Client: The target is the bacterial glycine cleavage system H protein: MSPKEYKYTREHEWFGPEPENTGKTGLTKYAENQLGDIVFLDLPAPGTQVQQFEKMGEIESVKAVTDLFAPASGKVVEINTKAVDSPNLVNEDPYGAGWLVKLELSKPSELDALMSSDAYDKYVESLSQESSQ

The starting binder is this minibinder: QSEIERAVEEFKAEMEARGFRARAARRRRAGDEEDEDEIDELIIVVTRRSAETKEERFRLRQLLFIPREDLRGGDGERVRARLREFAREVLAAQ

Computed backbone of the complex, before any changes:
Amino acid sequence: MSPKEYKYTREHEWFGPEPENTGKTGLTKYAENQLGDIVFLDLPAPGTQVQQFEKMGEIESVKAVTDLFAPASGKVVEINTKAVDSPNLVNEDPYGAGWLVKLELSKPSELDALMSSDAYDKYVESLSQESSQ
Amino acid sequence: QSEIERAVEEFKAEMEARGFRARAARRRRAGDEEDEDEIDELIIVVTRRSAETKEERFRLRQLLFIPREDLRGGDGERVRARLREFAREVLAAQ
């Protein structure tokens, strides 16, 4: 269930807004299902500047490795060290305890380019219909 | 710095001197300590530094899982023994 208050990318990341032009990022439930058991997170250090839709890290599971993309431009102000230490949190609670990076946005209007939860749910549904033939 | 952390850092330095990248993470289960299926493992991932793409790094990686019982003891000797054996396996796979 994609949280209504979050914004979403086509690469299956979410952005959860918080006060003062900040917010957390993570993977959607669809993404964690596709990856399987996550064993390693390579996240940007606090202080790193990231740009919307550019690679900011990597996620490795037992069966796959993928890039993590920034949903918006800004500065990394915190990473989830609990998830780095215990990557299965991403599988267990992708929208809550499994968050990955907290950003302080440099251009909050970039969130307008992201999908709503309803748009993201339709996008994911279209992917499932294609794989079912 | 614990003896386990020291052992891991020594292993990483050895592997880097030999042309590899080594990473370590702990895998934990959030939840009830009374459940026997909760696992706390140390996961070591090694790949050659020459691997240029994430696909190549993933394909050529070597993994070591160090289970909770080998993390006990506090002096790090079981961890060091596991890491020494793994280093030999990594180098032998050249």

Consultant: Nothing here comes from an assay; all structures and effects on binding are a model's predictions.

Client: The binder's loop residue Arg61 lies against target Glu60, forms a salt bridge with it and hydrogen-bonds to the Val62 backbone. Is it correct to say that Arg61→Ala outperforms the parent sequence?

Consultant: Incorrect; it is predicted to underperform. No reliable binding arrangement emerges, plausibly because a methyl group supplies neither the charge nor the hydrogen bond.

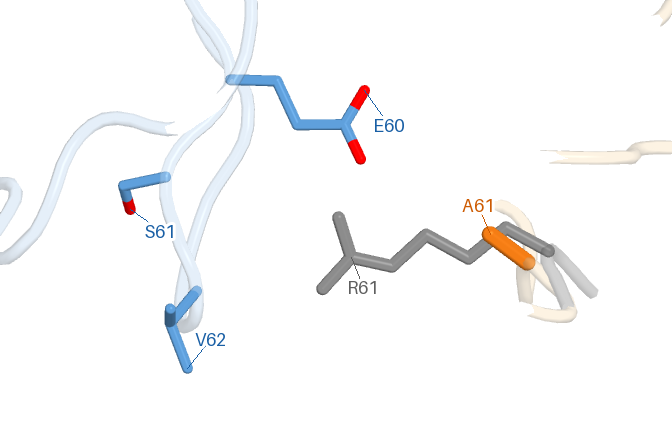
Arg61→Ala laid onto the earlier pose near target Glu60 and Val62, with the old side chain gray, the new one orange and target residues blue. Only one of the repeated predictions is pictured each time, with dashes for its possible hydrogen bonds; the text counts only contacts that most of the models share.

Client: Lys54, in the binder's second helix, touches target Val65 and Thr66 and pairs with Asp67. Does Lys54→Tyr hold on more tightly?

Consultant: Seemingly not; its predicted grip loosens, and the mutant cannot be placed with confidence. A rigid, neutral ring may fit poorly where a flexible chain reaches Asp67.

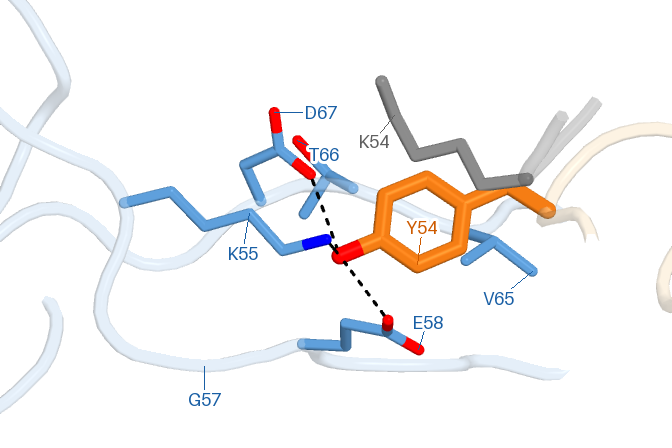
Lys54→Tyr beside target Val65, Thr66 and Asp67.

Client: Arg27, on the binder's first strand, forms a salt bridge with target Asp37, as binder Arg61 does with Glu60. What's the effect of Arg27→Thr with Arg61→Glu?

Consultant: Negative, by prediction, with no dependable pose. Glutamate would probably repel target Glu60, though the two substitutions cannot be judged separately.

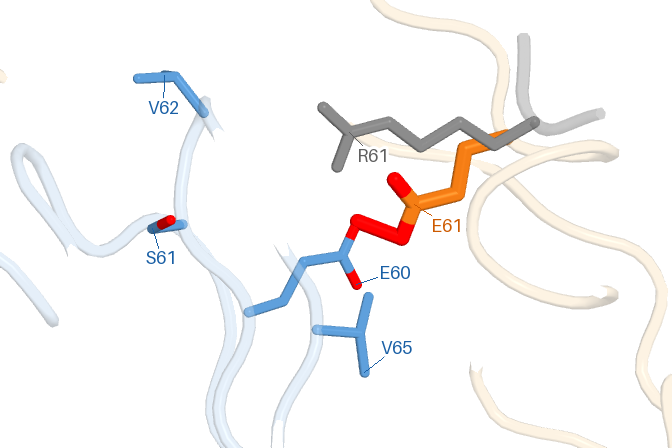
Arg61→Glu beside target Glu60, Ser61 and Val62.

Client: Arg23, also on the binder's first strand, rests on target Phe40, while binder Lys54 pairs with Asp67. Does Arg23→Glu with Lys54→Gln bind more poorly, as my colleague thinks?

Consultant: No, predicted binding is comparable, and the parent sequence stays. Glu23 still meets Phe40, and Gln54 hydrogen-bonds to Asp67. The binder shifts, bringing its Arg21 onto target Phe40 and into a salt bridge with Glu60, which may offset the lost charge pair.

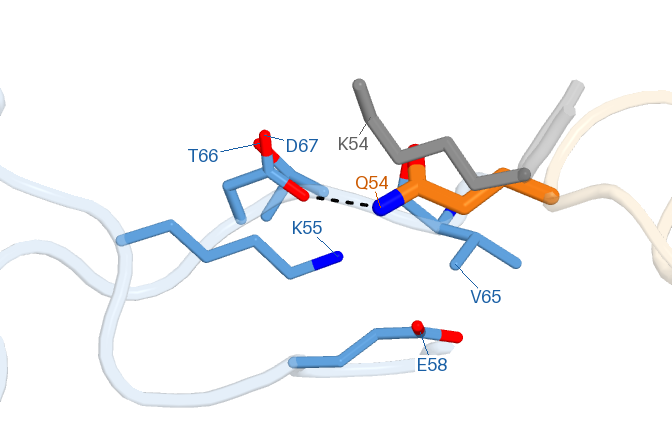
Lys54→Gln beside target Glu58, Val65 and Asp67.

Client: What does Arg27→Lys with Lys54→Tyr do to binding? The old residues pair with target Asp37 and Asp67, respectively.

Consultant: It weakens predicted binding and leaves the placement uncertain. Tyr54 does that alone, so this says little about Lys27.

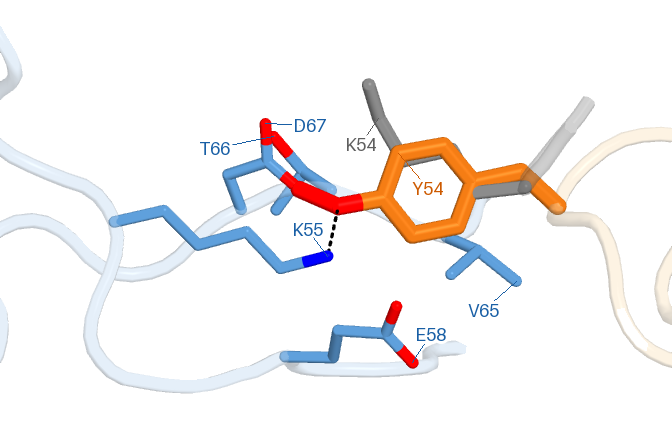
Lys54→Tyr near target Glu58, Val65 and Asp67.

Client: Val45, on the binder's second strand, only grazes target Glu60. Is it correct that Val45→Leu outperforms the parent sequence?

Consultant: Correct; it is predicted to do so, and it becomes the parent sequence. Leu45 hardly reaches Glu60 either, but binder Arg26 gains a backbone-to-backbone hydrogen bond with target Asp85, and binder Arg27 meets Asn88. The larger side chain may help seat the strands, though its own contacts don't explain the gain.

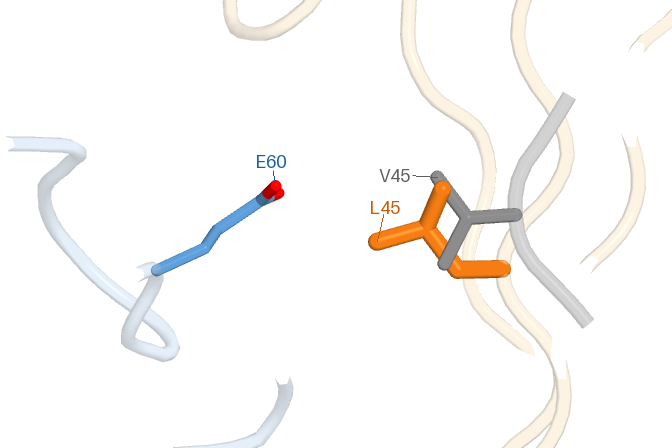
Val45→Leu beside target Glu60.

Client: Binder Arg26 now has that backbone bond to Asp85, while binder Glu34, in a loop, makes no lasting contact. Does Arg26→Lys with Glu34→Phe hold on more tightly?

Consultant: Seemingly yes, in the model, and both are carried forward. Lys26 keeps the backbone bond, adds packing and a salt bridge with target Asp85, and bonds through its backbone to Ser86. Phe34 finds no steady partner, so lysine is the likelier contributor, but this mutant doesn't isolate it.

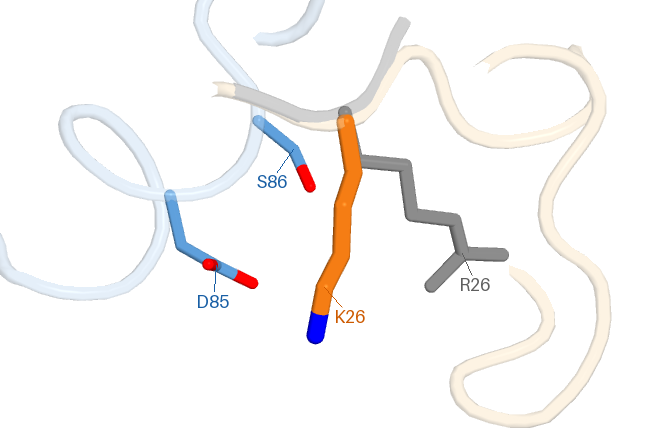
Arg26→Lys beside target Asp85 and Ser86.

Client: Phe58, in the binder's second helix, lies across target Glu60, Lys63, Ala64 and Val65. What's the effect of Phe58→Leu?

Consultant: Negative, as computed. Leucine loses Glu60 and keeps the rest, while binder Glu36 picks up target Lys82. The broad aromatic ring probably covers this patch better.

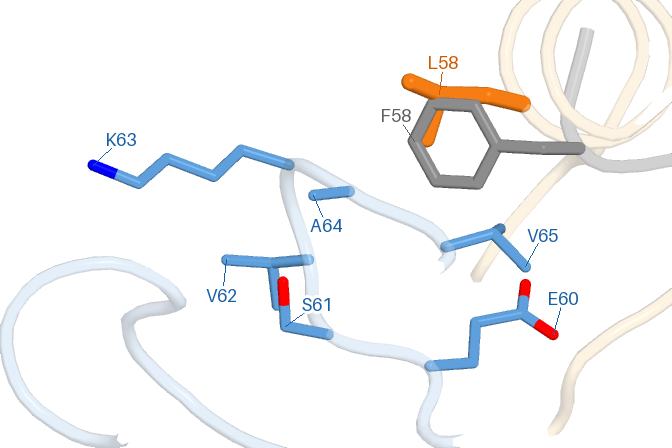
Phe58→Leu beside target Glu60, Lys63, Ala64 and Val65.

Client: On the binder's first strand, Arg28 pairs with target Asp85 and hydrogen-bonds to Ser86 and, through its backbone, Asn88. Binder Lys54 spans target Glu58, Val65, Thr66 and Asp67. My colleague expects poorer binding from Arg28→Tyr with Lys54→Ser. Is that true?

Consultant: Yes, the prediction sides with your colleague. Tyr28 merely leans on Ser86, and Ser54 hydrogen-bonds to Glu58 and touches Val65. Both aspartates lose these salt bridges, and either loss could matter.

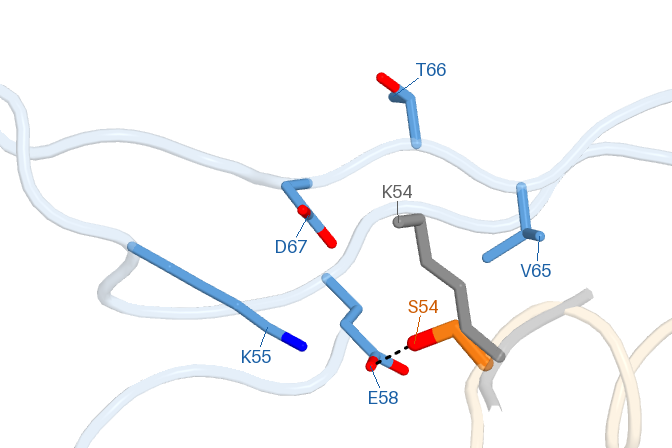
Lys54→Ser beside target Glu58, Val65 and Asp67.

Client: Binder Lys26 holds target Asp85 by both backbone and side chain. What does Lys26→Gly do?

Consultant: It weakens modelled binding. The backbone bonds to Asp85 and Ser86 survive, and binder Arg27 gains contact with target Asp37, but the packing and salt bridge at position 26 vanish. That suggests the side chain contributes; glycine may also loosen the strand.

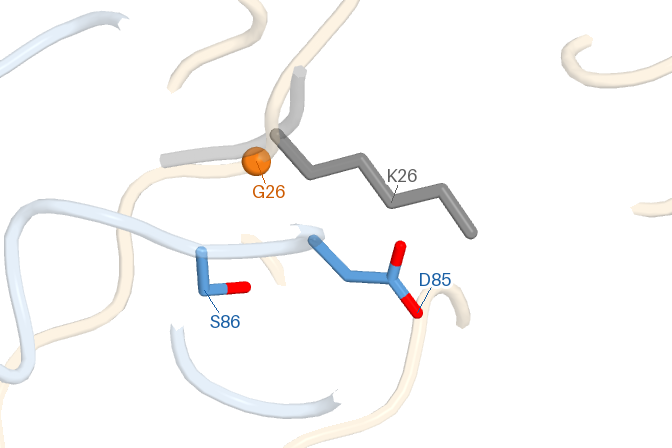
Lys26→Gly beside target Asp85 and Ser86.

Client: In the current parent sequence, Leu45 sits against target Phe40. Is it correct that Leu45→Phe binds better?

Consultant: Incorrect; it is expected to underperform. Phe45 reaches target Val39 as well as Phe40, so the contacts don't explain the decline. Perhaps leucine fills a space that valine underfills and a ring crowds.

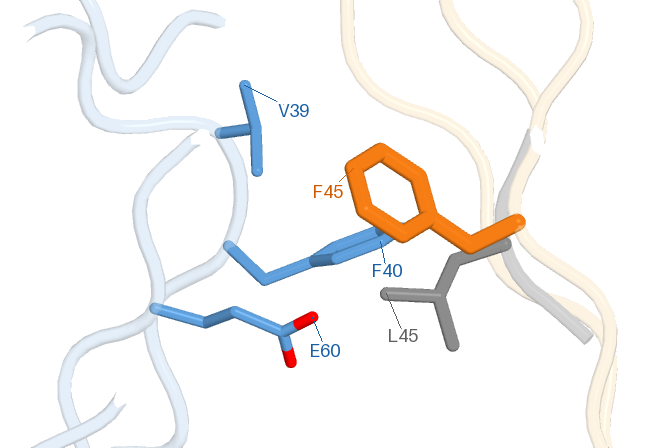
Leu45→Phe beside target Val39, Phe40 and Glu60.

Client: Binder Arg23 also lies on target Phe40. Does Arg23→Met hold on more tightly?

Consultant: Seemingly not; its predicted grip stays similar, and Arg23 remains. Methionine touches Phe40 too, suggesting that this contact relies on the chain's nonpolar stretch more than its charge.

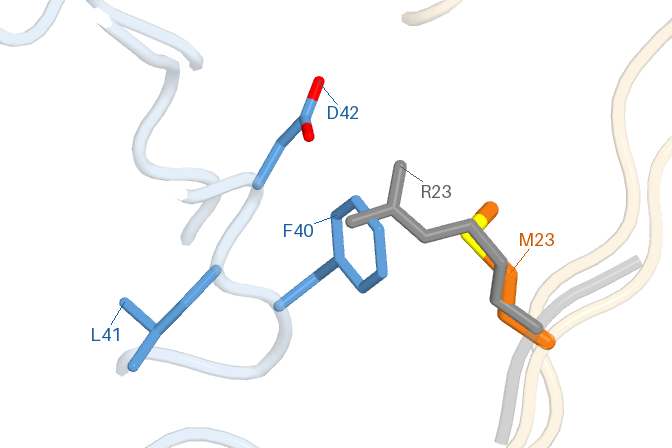
Arg23→Met beside target Phe40, Leu41 and Asp42.

Client: Ala25, on the binder's first strand, nestles against target Phe40 and Pro87. What's the effect of Ala25→Ser?

Consultant: Positive, by prediction, and Ser25 joins the parent sequence. It keeps both contacts and adds a hydrogen bond to the backbone of target Val39, so a small hydroxyl seems to suit this spot. Elsewhere, binder Arg23 gains a salt bridge with target Asp42, while binder Lys26 loses its bond to Ser86.

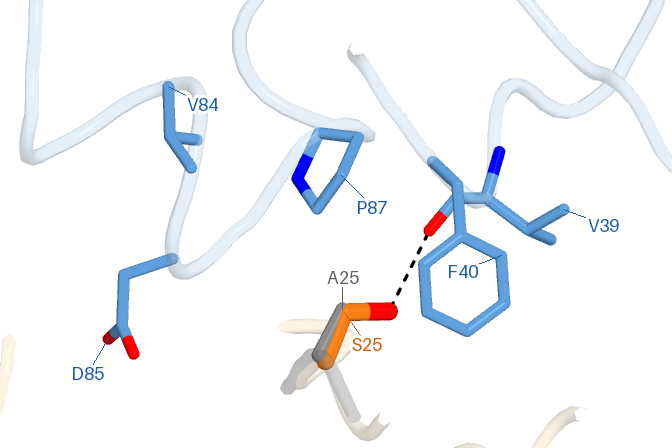
Ala25→Ser beside target Val39, Phe40 and Pro87.

Client: Ile43, on the binder's second strand, covers target Val39 and Phe40. My colleague thinks Ile43→Ala binds more poorly. What is your opinion?

Consultant: Yes, that is the computed outcome. Alanine keeps only Phe40, and the salt bridges from binder Arg23 and Glu36 to target Asp42 and Lys82 disappear. Binder Phe65 now meets Val39, but apparently cannot replace isoleucine's hydrophobic bulk.

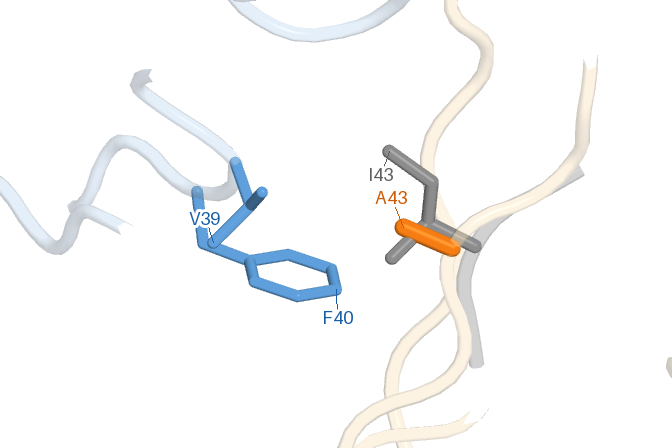
Ile43→Ala beside target Val39 and Phe40.

Client: Binder Ser25 bonds to the target's Val39 backbone and touches Phe40 and Pro87. What does Ser25→Phe do?

Consultant: It weakens predicted binding greatly, and no credible pose remains. A site that accepts alanine and serine probably has no room for a ring, which also lacks the hydroxyl.

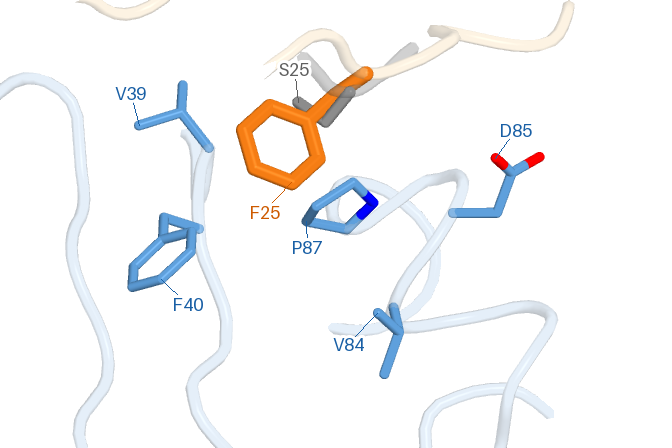
Ser25→Phe beside target Val39, Phe40 and Pro87.

Client: Binder Arg61 now pairs with target Glu60 and hydrogen-bonds to the backbones of Ser61 and Val62. Is it correct that Arg61→Phe outperforms the parent sequence?

Consultant: Incorrect; it is predicted to underperform by a wide margin, with no trustworthy placement. Taken with alanine, this suggests that the site needs arginine's charge and hydrogen-bond donors, for which bulk is no substitute.

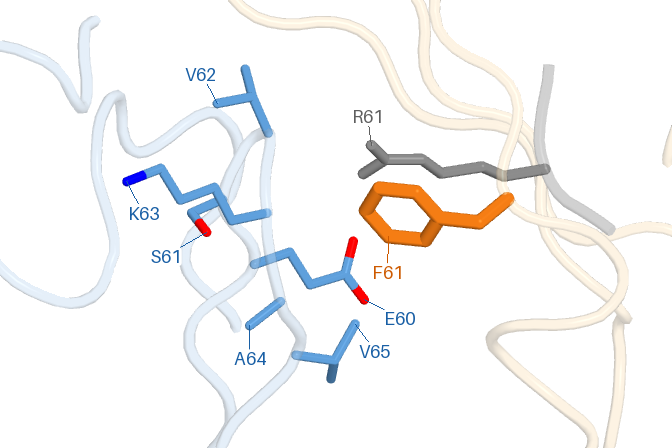
Arg61→Phe beside target Glu60, Ser61 and Val62.

Client: Binder Arg23 engages target Phe40, Asp42 and the Leu41 backbone, and binder Lys26 holds Asp85. Does Arg23→Asn with Lys26→Ser grip more tightly?

Consultant: Seemingly not; its modelled grip stays similar, so the parent sequence stands. The binder shifts: Asn23 bonds to the target's Val39 backbone and Ser26 to Asn88. Binder Ser25 leaves Phe40 and trades its Val39 bond for bonds to the backbones of target Ile38 and Asn88. This new network may compensate for the lost salt bridges.

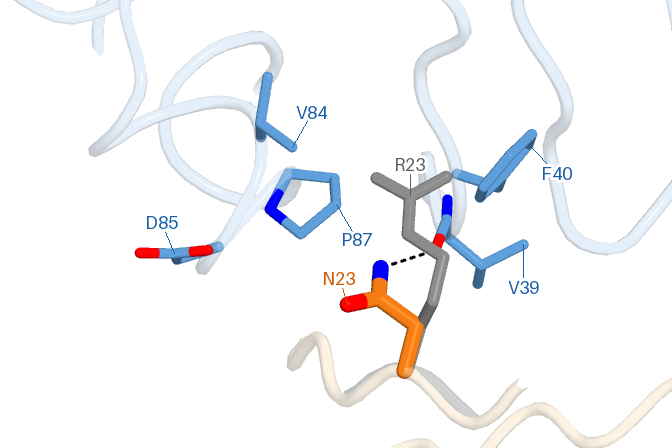
Arg23→Asn near target Val39 and Phe40, with the old binder laid onto the new pose.

Client: Binder Arg28 engages target Asp85, Ser86 and Asn88, while binder Phe58 covers Glu60 and Lys63 through Val65. What's the effect of Arg28→Tyr with Phe58→Leu?

Consultant: Negative, in the model. Tyr28 touches Ser86 and has a hydrogen bond to Asp85 in place of the salt bridge, and Leu58 again loses Glu60. Binder Glu36 also loses its salt bridge to target Lys82. Since leucine is unfavorable alone, tyrosine's share is unclear.

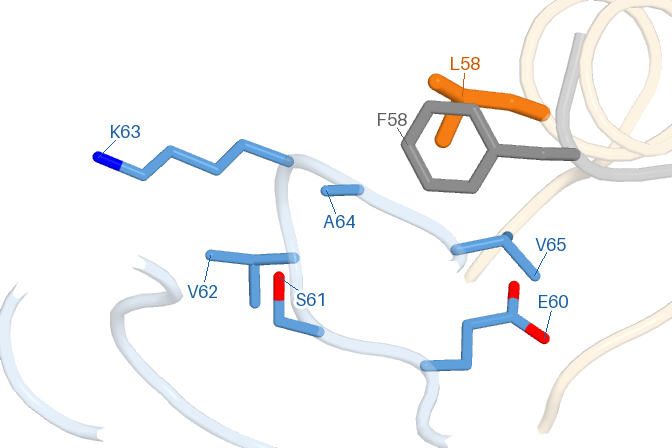
Phe58→Leu near target Glu60, Lys63, Ala64 and Val65.

Client: Binder Arg27 rests against target Asn88. Is it true, as my colleague thinks, that Arg27→Tyr binds more poorly?

Consultant: Yes, according to the prediction. Tyrosine still meets Asn88, so the local contacts offer no clear reason. The salt bridge between binder Glu36 and target Lys82 is lost, and removing a positive charge near an acidic target may also hurt.

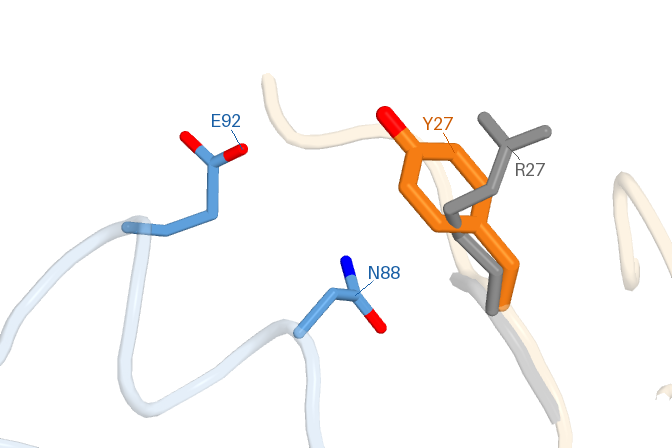
Arg27→Tyr beside target Asn88 and Glu92.

Client: Which design comes out best overall?

Consultant: The one carrying Ala25→Ser, Arg26→Lys, Glu34→Phe and Val45→Leu, which is predicted to bind far better than the start, with a confidently modelled interface: QSEIERAVEEFKAEMEARGFRARASKRRRAGDEFDEDEIDELIILVTRRSAETKEERFRLRQLLFIPREDLRGGDGERVRARLREFAREVLAAQ

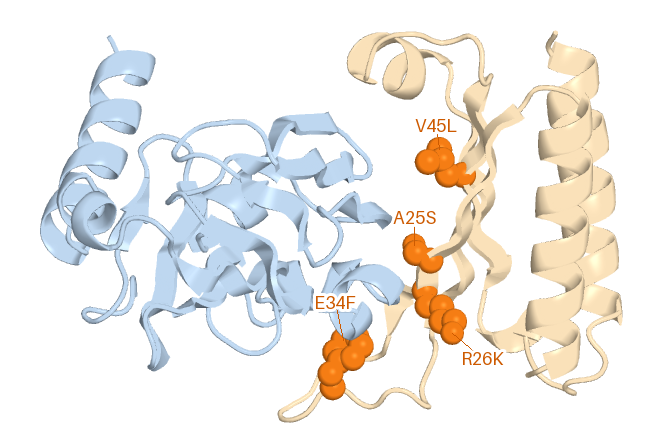
The final complex, with the target pale blue, the binder pale orange and the side chains that differ from the start as orange spheres.

Client: What does this target want from a binder?

Consultant: The predictions favor closely fitted packing on the target's Val39 and Phe40, with isoleucine at binder position 43, leucine at 45 and a small residue at 25, preferably serine, which can bond to the target's backbone. Binder position 23 is more tolerant, and Phe34 has no demonstrated role.

Around that patch, they favor positive side chains facing the target's acids: binder Arg61 at Glu60 and the neighboring backbone, Lys54 at Asp67, and Lys26 and Arg28 at Asp85, though Arg28 is never changed alone. Neutral hydrogen-bonding residues at 26 or 54 keep pace only in double mutants that shift the pose. An aromatic ring at binder position 58 suits the stretch from target Glu60 to Val65.

The predictions argue most strongly against phenylalanine at binder positions 25 and 61. They also disfavor removing the charge at 61, putting rings at 27, 45 or 54, and trimming to glycine at 26, alanine at 43 or leucine at 58.